Side-chain changes in a nanobody against a bacterial DUF370 domain-containing protein

The site on this bacterial DUF370 domain-containing protein poses a mixed chemical problem: a binder must cover aromatic and aliphatic side chains while offering hydrogen-bond partners to nearby backbone groups. All complexes described here are computed models, and all outcomes are predictions rather than measurements.

Target sequence: MYLHLGQDTVVRTGDVVGIFDLENSSVSKITKEFLAKSEKGGRVVNVSYELPKSFVICVEGQKSTVYITQISSTTLKKRAGFIDGISNV

Starting nanobody: QVQLVESGGGLVQAGGSLRLSCAASGFTVNRATFAWFRRAPGKEREFVAAIVWIVGLTFYTDSVKGRFTISRDHAKNTVSLQMNSLRPEDTAVYYCAASRQGSGYRDEDDYDYWGQGTRVTVSA

Backbone model:
């Protein structure tokens, strides 16, 4: 029902559209532009000030929010039940 | 009930262009991620491009960047793949895929629904 993104930040799992890597090798130009546009539009929540590892896109109604978190996308997907120890088909 | 129907495949000479379309029905697309995958003869199916429907964020495999463009049409519930500067190496069956929600974009296991595929042949 809820997905914990770190600190005091929780979201409804039903509002999650996607969980994406910001991993340390490289982030595409398209992704960087999307994040910058989202920040400029006031739609970004930085969950912590630690080095970010993933971003989560949530939609409630017509409003989108991008959460930037230090928790890896793999960990968040497991918490949300999108992947588990037994693969979802 | 959920259906993804590809169209637009065919035979084209190298350097040419094709536009693939994927019509979605039977589910609400607003939380979906759509993707194109392709399977070349003798190879495993590989990721080509994806779009996160509601926000329009796109992803591409490196070999198609600058040549292929994925797009969405809200009115028709369709996803398209414009393929320019085609090469013989792009010859494959192209599949449309969609997730329900909350997946990544690169892996086959991120997607719940698959089309039957449309064949693209690029001649030298």
């Amino acid at each position: 029902m809820y997905l914990h993104l770190g600190q005091d930040t929780v979201v409804r799992t039903g509002d999650v559209v996607g969980i994406f890597d910001l991993e340390n090798s490289s982030v595409s130009k398209i992704t960087k532009e999307f994040l910058a546009k989202s920040e400029k539009g006031g739609r970004v929540v930085n969950v912590s000030y630690e080095l970010p590892k993933s971003f989560v896109i949530c939609v409630e109604g017509q409003k989108s929010t991008v959460y930037i978190t230090q928790i890896s996308s793999t960990t968040l997907k497991k918490r949300a039940g999108f992947i588990d120890g037994i693969s979802n088909v | 009930q959920v259906q993804l129907v590809e169209s637009g495949g065919g035979l084209v000479q190298a350097g040419g262009s094709l536009r693939l379309s994927c019509a979605a029905s039977g589910f609400t697309v607003n939380r979906a991620t759509f993707a194109w995958f392709r399977r070349a003869p003798g190879k495993e199916r590989e990721f080509v491009a994806a779009i996160v429907w509601i926000v329009g964020l796109t992803f591409y495999t490196d070999s198609v960047k600058g040549r292929f463009t994925i797009s969405r049409d809200h009115a028709k519930n369709t996803v398209s793949l414009q393929m320019n500067s085609l090469r013989p190496e792009d010859t494959a069956v192209y599949y449309c895929a969609a997730s329900r929600q909350g997946s990544g974009y690169r892996d086959e296991d991120d997607y719940d629904y698959w089309g039957q595929g449309t064949r693209v042949t690029v001649s030298a």

Numbering is sequential along each chain and follows no antibody scheme. Initially, the nanobody's CDR2 loop lies against target Phe20, Phe34, Phe55, Ile57 and Val59, while CDR1 and CDR3 form hydrogen bonds to the target backbone. All changes are in the nanobody.

Variant 1 has methionine in place of Ser103 and leucine in place of Asp107. The serine only grazes target Gly18, Ile19, Lys77 and Phe82, and the aspartate makes no stable contact. Predicted binding is improved, and both changes are kept. Met103 rests against target Phe82 and forms a backbone hydrogen bond with Ile19, while binder Gly102 loses its bond to target Val17. Leu107 has no lasting contact, so methionine seems the likelier contributor, although this variant cannot separate them.

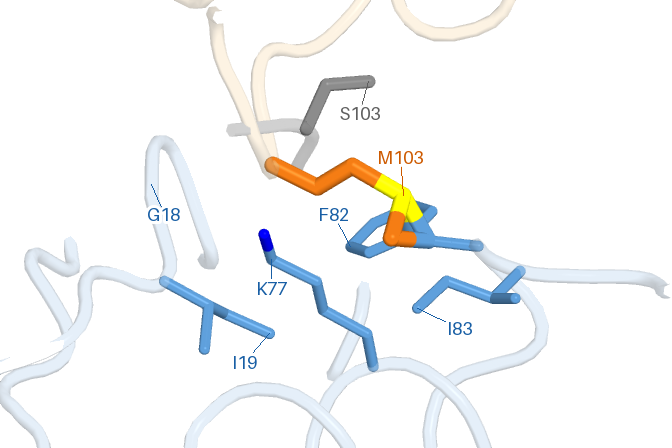
Methionine (new, orange) in place of Ser103 (old, gray), with target residues including Ile19 and Phe82 in blue. Here and below, any dashes link polar atoms that lie close in one sampled model; a bond that most other predictions lack is treated as absent in the text.

Variant 2 carries glutamine in place of Arg31 and serine in place of Thr58. The arginine forms a salt bridge with target Asp15, bonds to the backbone of Gly14, Asp15 and Val59, and touches Val17; the threonine brushes target Ile30. The predicted effect is negative. Gln31 retains only the Gly14 and Val17 contacts, while Ser58 still brushes Ile30. Losing the positive charge may be responsible, but neither change is isolated.

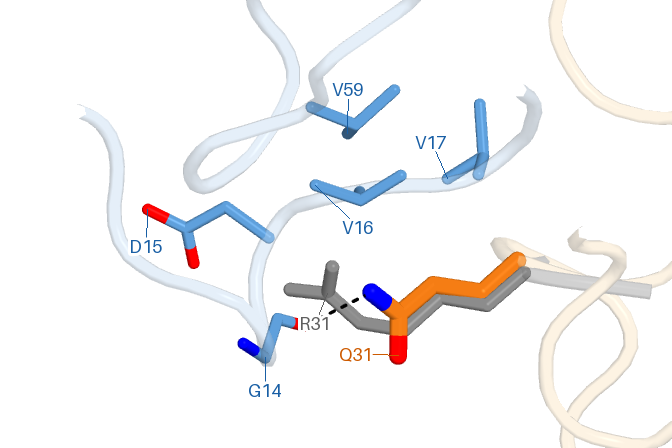
Glutamine in place of Arg31, near target Gly14, Asp15 and Val17.

Variant 3 puts alanine in place of Gly102, whose backbone now bonds to that of target Gly18. Predicted binding is greatly reduced. Ala102 bonds to target Val17 and Ile19 instead, and binder Arg31 loses its salt bridge, suggesting that even a methyl group shifts how the loop sits.

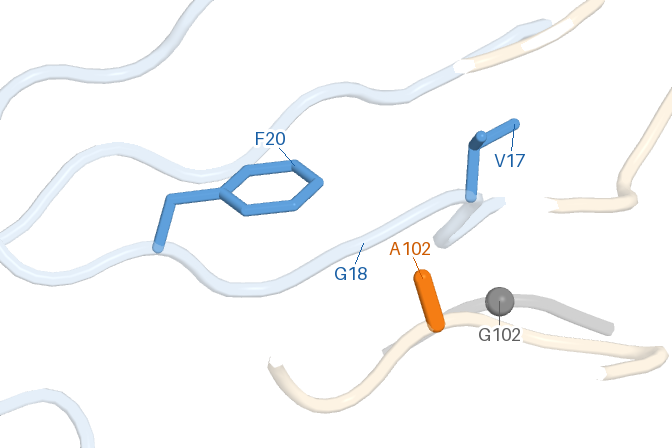
Alanine in place of Gly102, beside target Val17, Gly18 and Phe20.

Variant 4 has tryptophan in place of Gln101, which bonds to the backbone of target Thr13 and Val16 and lies against Gly14 and Val16. It is expected to be a much weaker binder. Trp101 meets target Phe82 but makes neither bond, and the links from binder Arg31 to target Asp15 and binder Met103 to target Ile19 disappear. The bulky ring probably cannot fit where the amide does.

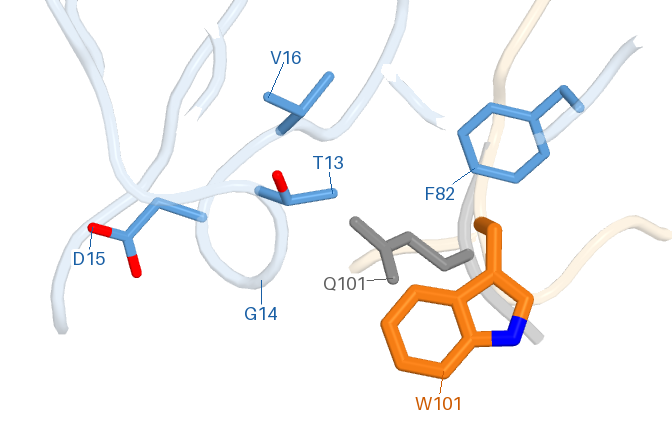
Tryptophan in place of Gln101, with target Thr13, Val16 and Phe82.

Variant 5 introduces asparagine in place of Met103, which contacts target Phe82 and bonds to the Ile19 backbone. It is inferior by the score to the best design so far. Asn103 still reaches Phe82 but lacks the backbone bond. A shorter, polar side chain may anchor the loop less well on this nonpolar surface.

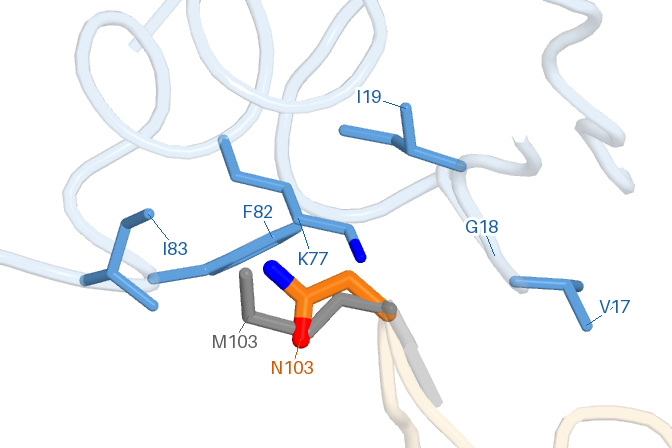
Asparagine in place of Met103, near target Ile19 and Phe82.

Variant 6 has histidine in place of Leu57, which nestles against target Phe34 and Phe55. The predicted effect is strongly negative. The model gives no reliable placement, so new contacts are unknown, but a polar ring plausibly suits this hydrophobic patch poorly.

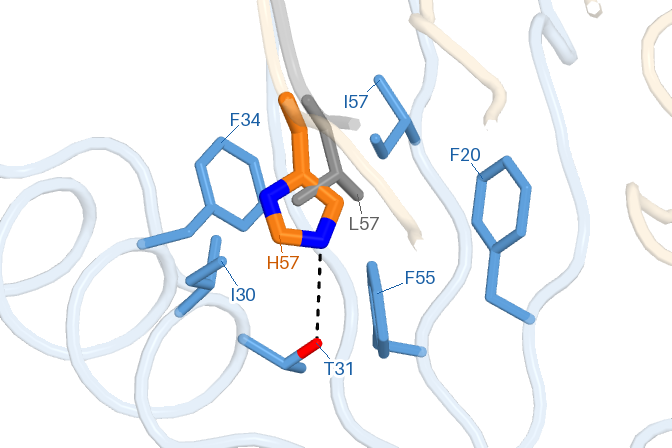
Histidine in place of Leu57, with target Phe34 and Phe55.

Variant 7 puts threonine in place of Tyr105, which leans on target Phe20. Predicted binding is reduced. Thr105 still touches Phe20, but CDR3 trades its backbone bonds to target Gly18 and Ile19 for one to Val17, and binder Arg31 loses its salt bridge. The tyrosine ring may help position the loop.

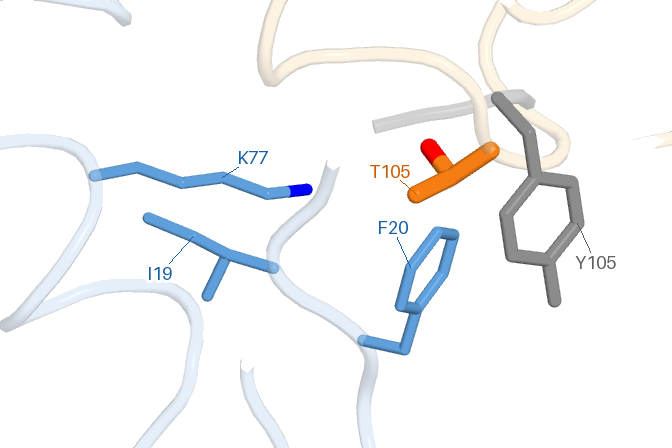
Threonine in place of Tyr105, beside target Ile19, Phe20 and Lys77.

Variant 8 has serine in place of Met103, the partner of target Ile19 and Phe82, and retains binder Leu107. The predicted effect is negative. Ser103 only skims target Val17, Gly18 and Ile19. This reversal isolates a contribution from methionine, probably through its longer nonpolar reach.

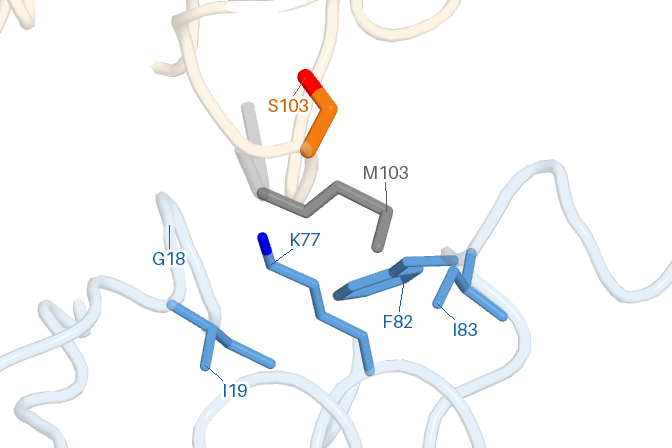
Serine in place of Met103, near target Gly18, Ile19 and Phe82.

Variant 9 carries arginine in place of Gly102, the backbone partner of target Gly18. It is far inferior by the score. Arg102 makes only glancing contact with target Val17 through Phe20, and the bonds to Gly18 and Ile19 vanish along with the salt bridge to Asp15. There appears to be too little room for a side chain here.

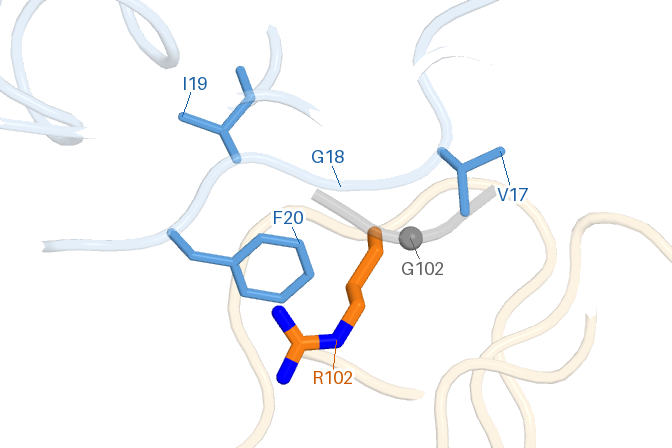
Arginine in place of Gly102, alongside target Val17 through Phe20.

Variant 10 has lysine in place of Arg31, which pairs with target Asp15, touches Val17 and bonds to the backbone of Gly14, Asp15 and Val59. It is expected to be a stronger binder and becomes the best design so far. Lys31 keeps only the Gly14 and Val17 contacts, just as glutamine does, so contacts do not explain the gain. Its positive charge near Asp15 may distinguish it from glutamine.

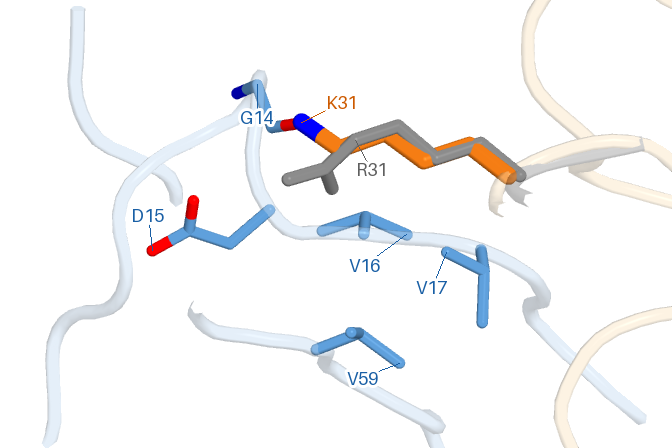
Lysine in place of Arg31, near target Gly14, Asp15 and Val17.

Variant 11 puts serine in place of Met103 in this new background, where methionine touches target Val16, Ile19 and Phe82 and bonds to the Ile19 backbone. Predicted binding is reduced. Ser103 keeps that bond, adds one to target Lys77 and touches Lys77 and Phe82. These apparently do not make up for the nonpolar contact lost at Val16 and Ile19.

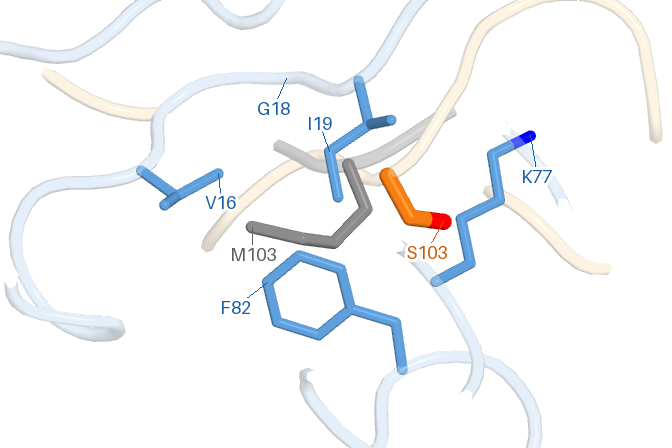
Serine in place of Met103, with target Val16, Ile19, Lys77 and Phe82.

Variant 12 introduces methionine in place of Gly102, which still bonds to target Gly18. Predicted binding is sharply reduced. Met102 lies against target Gly18 and Phe20 and bonds to Val17, but the loop's backbone bonds to Gly18 and Ile19 are gone. As with alanine and arginine, a side chain seems to disturb the backbone pairing.

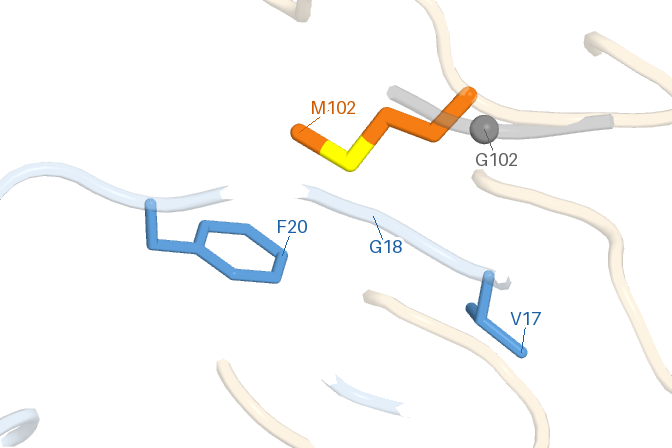
Methionine in place of Gly102, beside target Val17, Gly18 and Phe20.

Variant 13 has leucine in place of Val55, which sits against target Phe34 and Ile57. It is expected to be a far weaker binder. The modelled arrangement is too uncertain to assign contacts. Both residues are hydrophobic, so size or branching is the likelier cause.

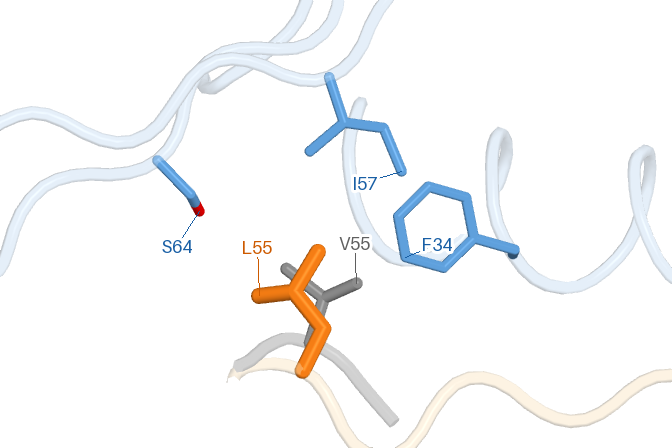
Leucine in place of Val55, near target Phe34, Ile57 and Ser64.

Variant 14 puts isoleucine in place of Thr33, which scarcely reaches target Val17. The predicted effect is positive, and the change is carried forward. Ile33 joins binder Val52, Phe59 and Tyr105 around target Phe20, probably burying that ring more completely.

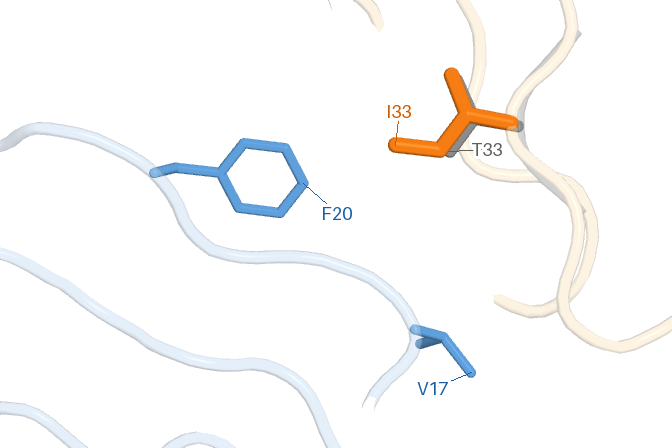
Isoleucine in place of Thr33, with target Val17 and Phe20.

Variant 15 combines asparagine in place of Lys31 with glycine in place of Gln101. The lysine bonds to target Gly14 and touches Val17; the glutamine bonds to target Thr13 and Val16 and touches Gly14. The variant is inferior by the score. Both new residues make only faint contact, and binder Val55 and Gly102 lose their links to target Ile57 and Gly18, respectively. Shorter reach is a plausible cause, though the blame cannot be divided.

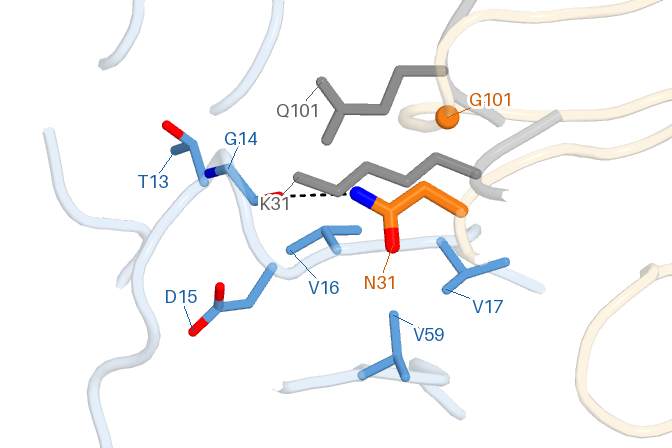
Glycine in place of Gln101 and asparagine in place of Lys31, near target Thr13 through Val17.

Variant 16 has leucine in place of Gln101, the hydrogen-bond partner of target Thr13 and Val16. Predicted binding is reduced. Leu101 finds no stable contact, and binder Gly102 loses its bond to target Gly18. Leucine is similar in size to glutamine, which suggests that the amide itself matters.

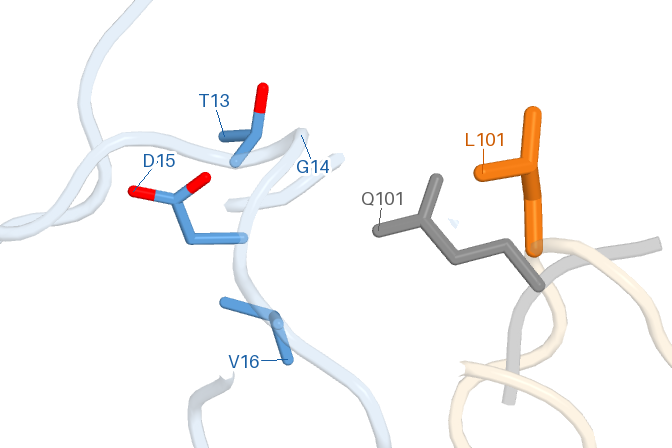
Leucine in place of Gln101, beside target Thr13 through Val16.

Variant 17 carries leucine in place of Tyr105, which contacts target Phe20. The predicted effect is negative. Leu105 preserves that contact, but CDR3 again exchanges its backbone bonds to target Gly18 and Ile19 for one to Val17, also gaining one to Lys77. Hydrophobic character alone seems insufficient to hold the loop as tyrosine does.

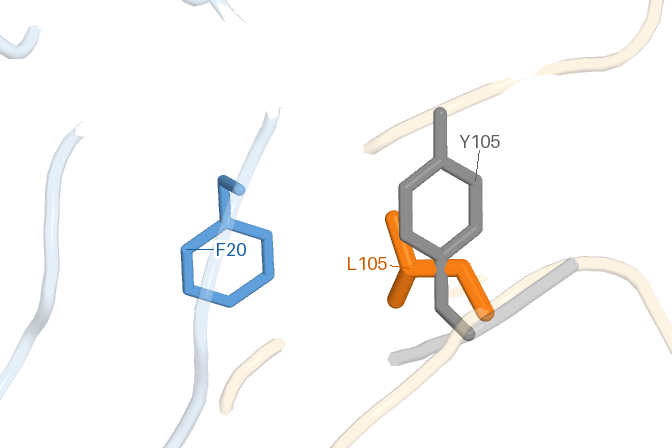
Leucine in place of Tyr105, next to target Phe20.

The best design overall is variant 14, which differs from the start by Lys31, Ile33, Met103 and Leu107. It is far superior to the starting nanobody by the score, and its interface is predicted with confidence.

Final nanobody: QVQLVESGGGLVQAGGSLRLSCAASGFTVNKAIFAWFRRAPGKEREFVAAIVWIVGLTFYTDSVKGRFTISRDHAKNTVSLQMNSLRPEDTAVYYCAASRQGMGYRLEDDYDYWGQGTRVTVSA

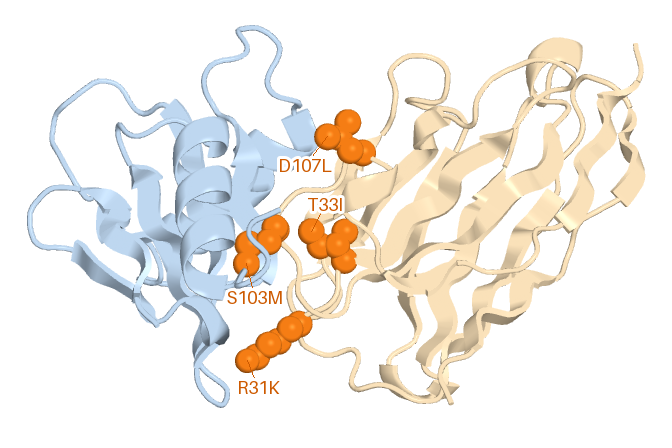
The final complex, with the target pale blue, the binder pale orange and side chains that differ from the start as orange spheres.

The predictions favor a binder that pairs a fitted hydrophobic surface with close backbone contact. Binder Ile33, Val52, Phe59 and Tyr105 surround target Phe20, with tyrosine preferred over threonine or leucine at 105. Aliphatic binder Val55 and Leu57 cover target Phe34, Phe55 and Ile57. Binder Ile54 and Tyr60 touch target Val59 and Ile30, respectively, but like Val52 and Phe59 they are untested.

Along the target backbone, the models favor an amide at binder position 101, glycine at 102 and a long nonpolar side chain such as methionine at 103. Lysine is preferred at binder position 31 even without a salt bridge, while Leu107 has no demonstrated role. The changes to avoid most are any side chain at 102, a bulky ring at 101, a larger residue at 55 and a polar ring at 57.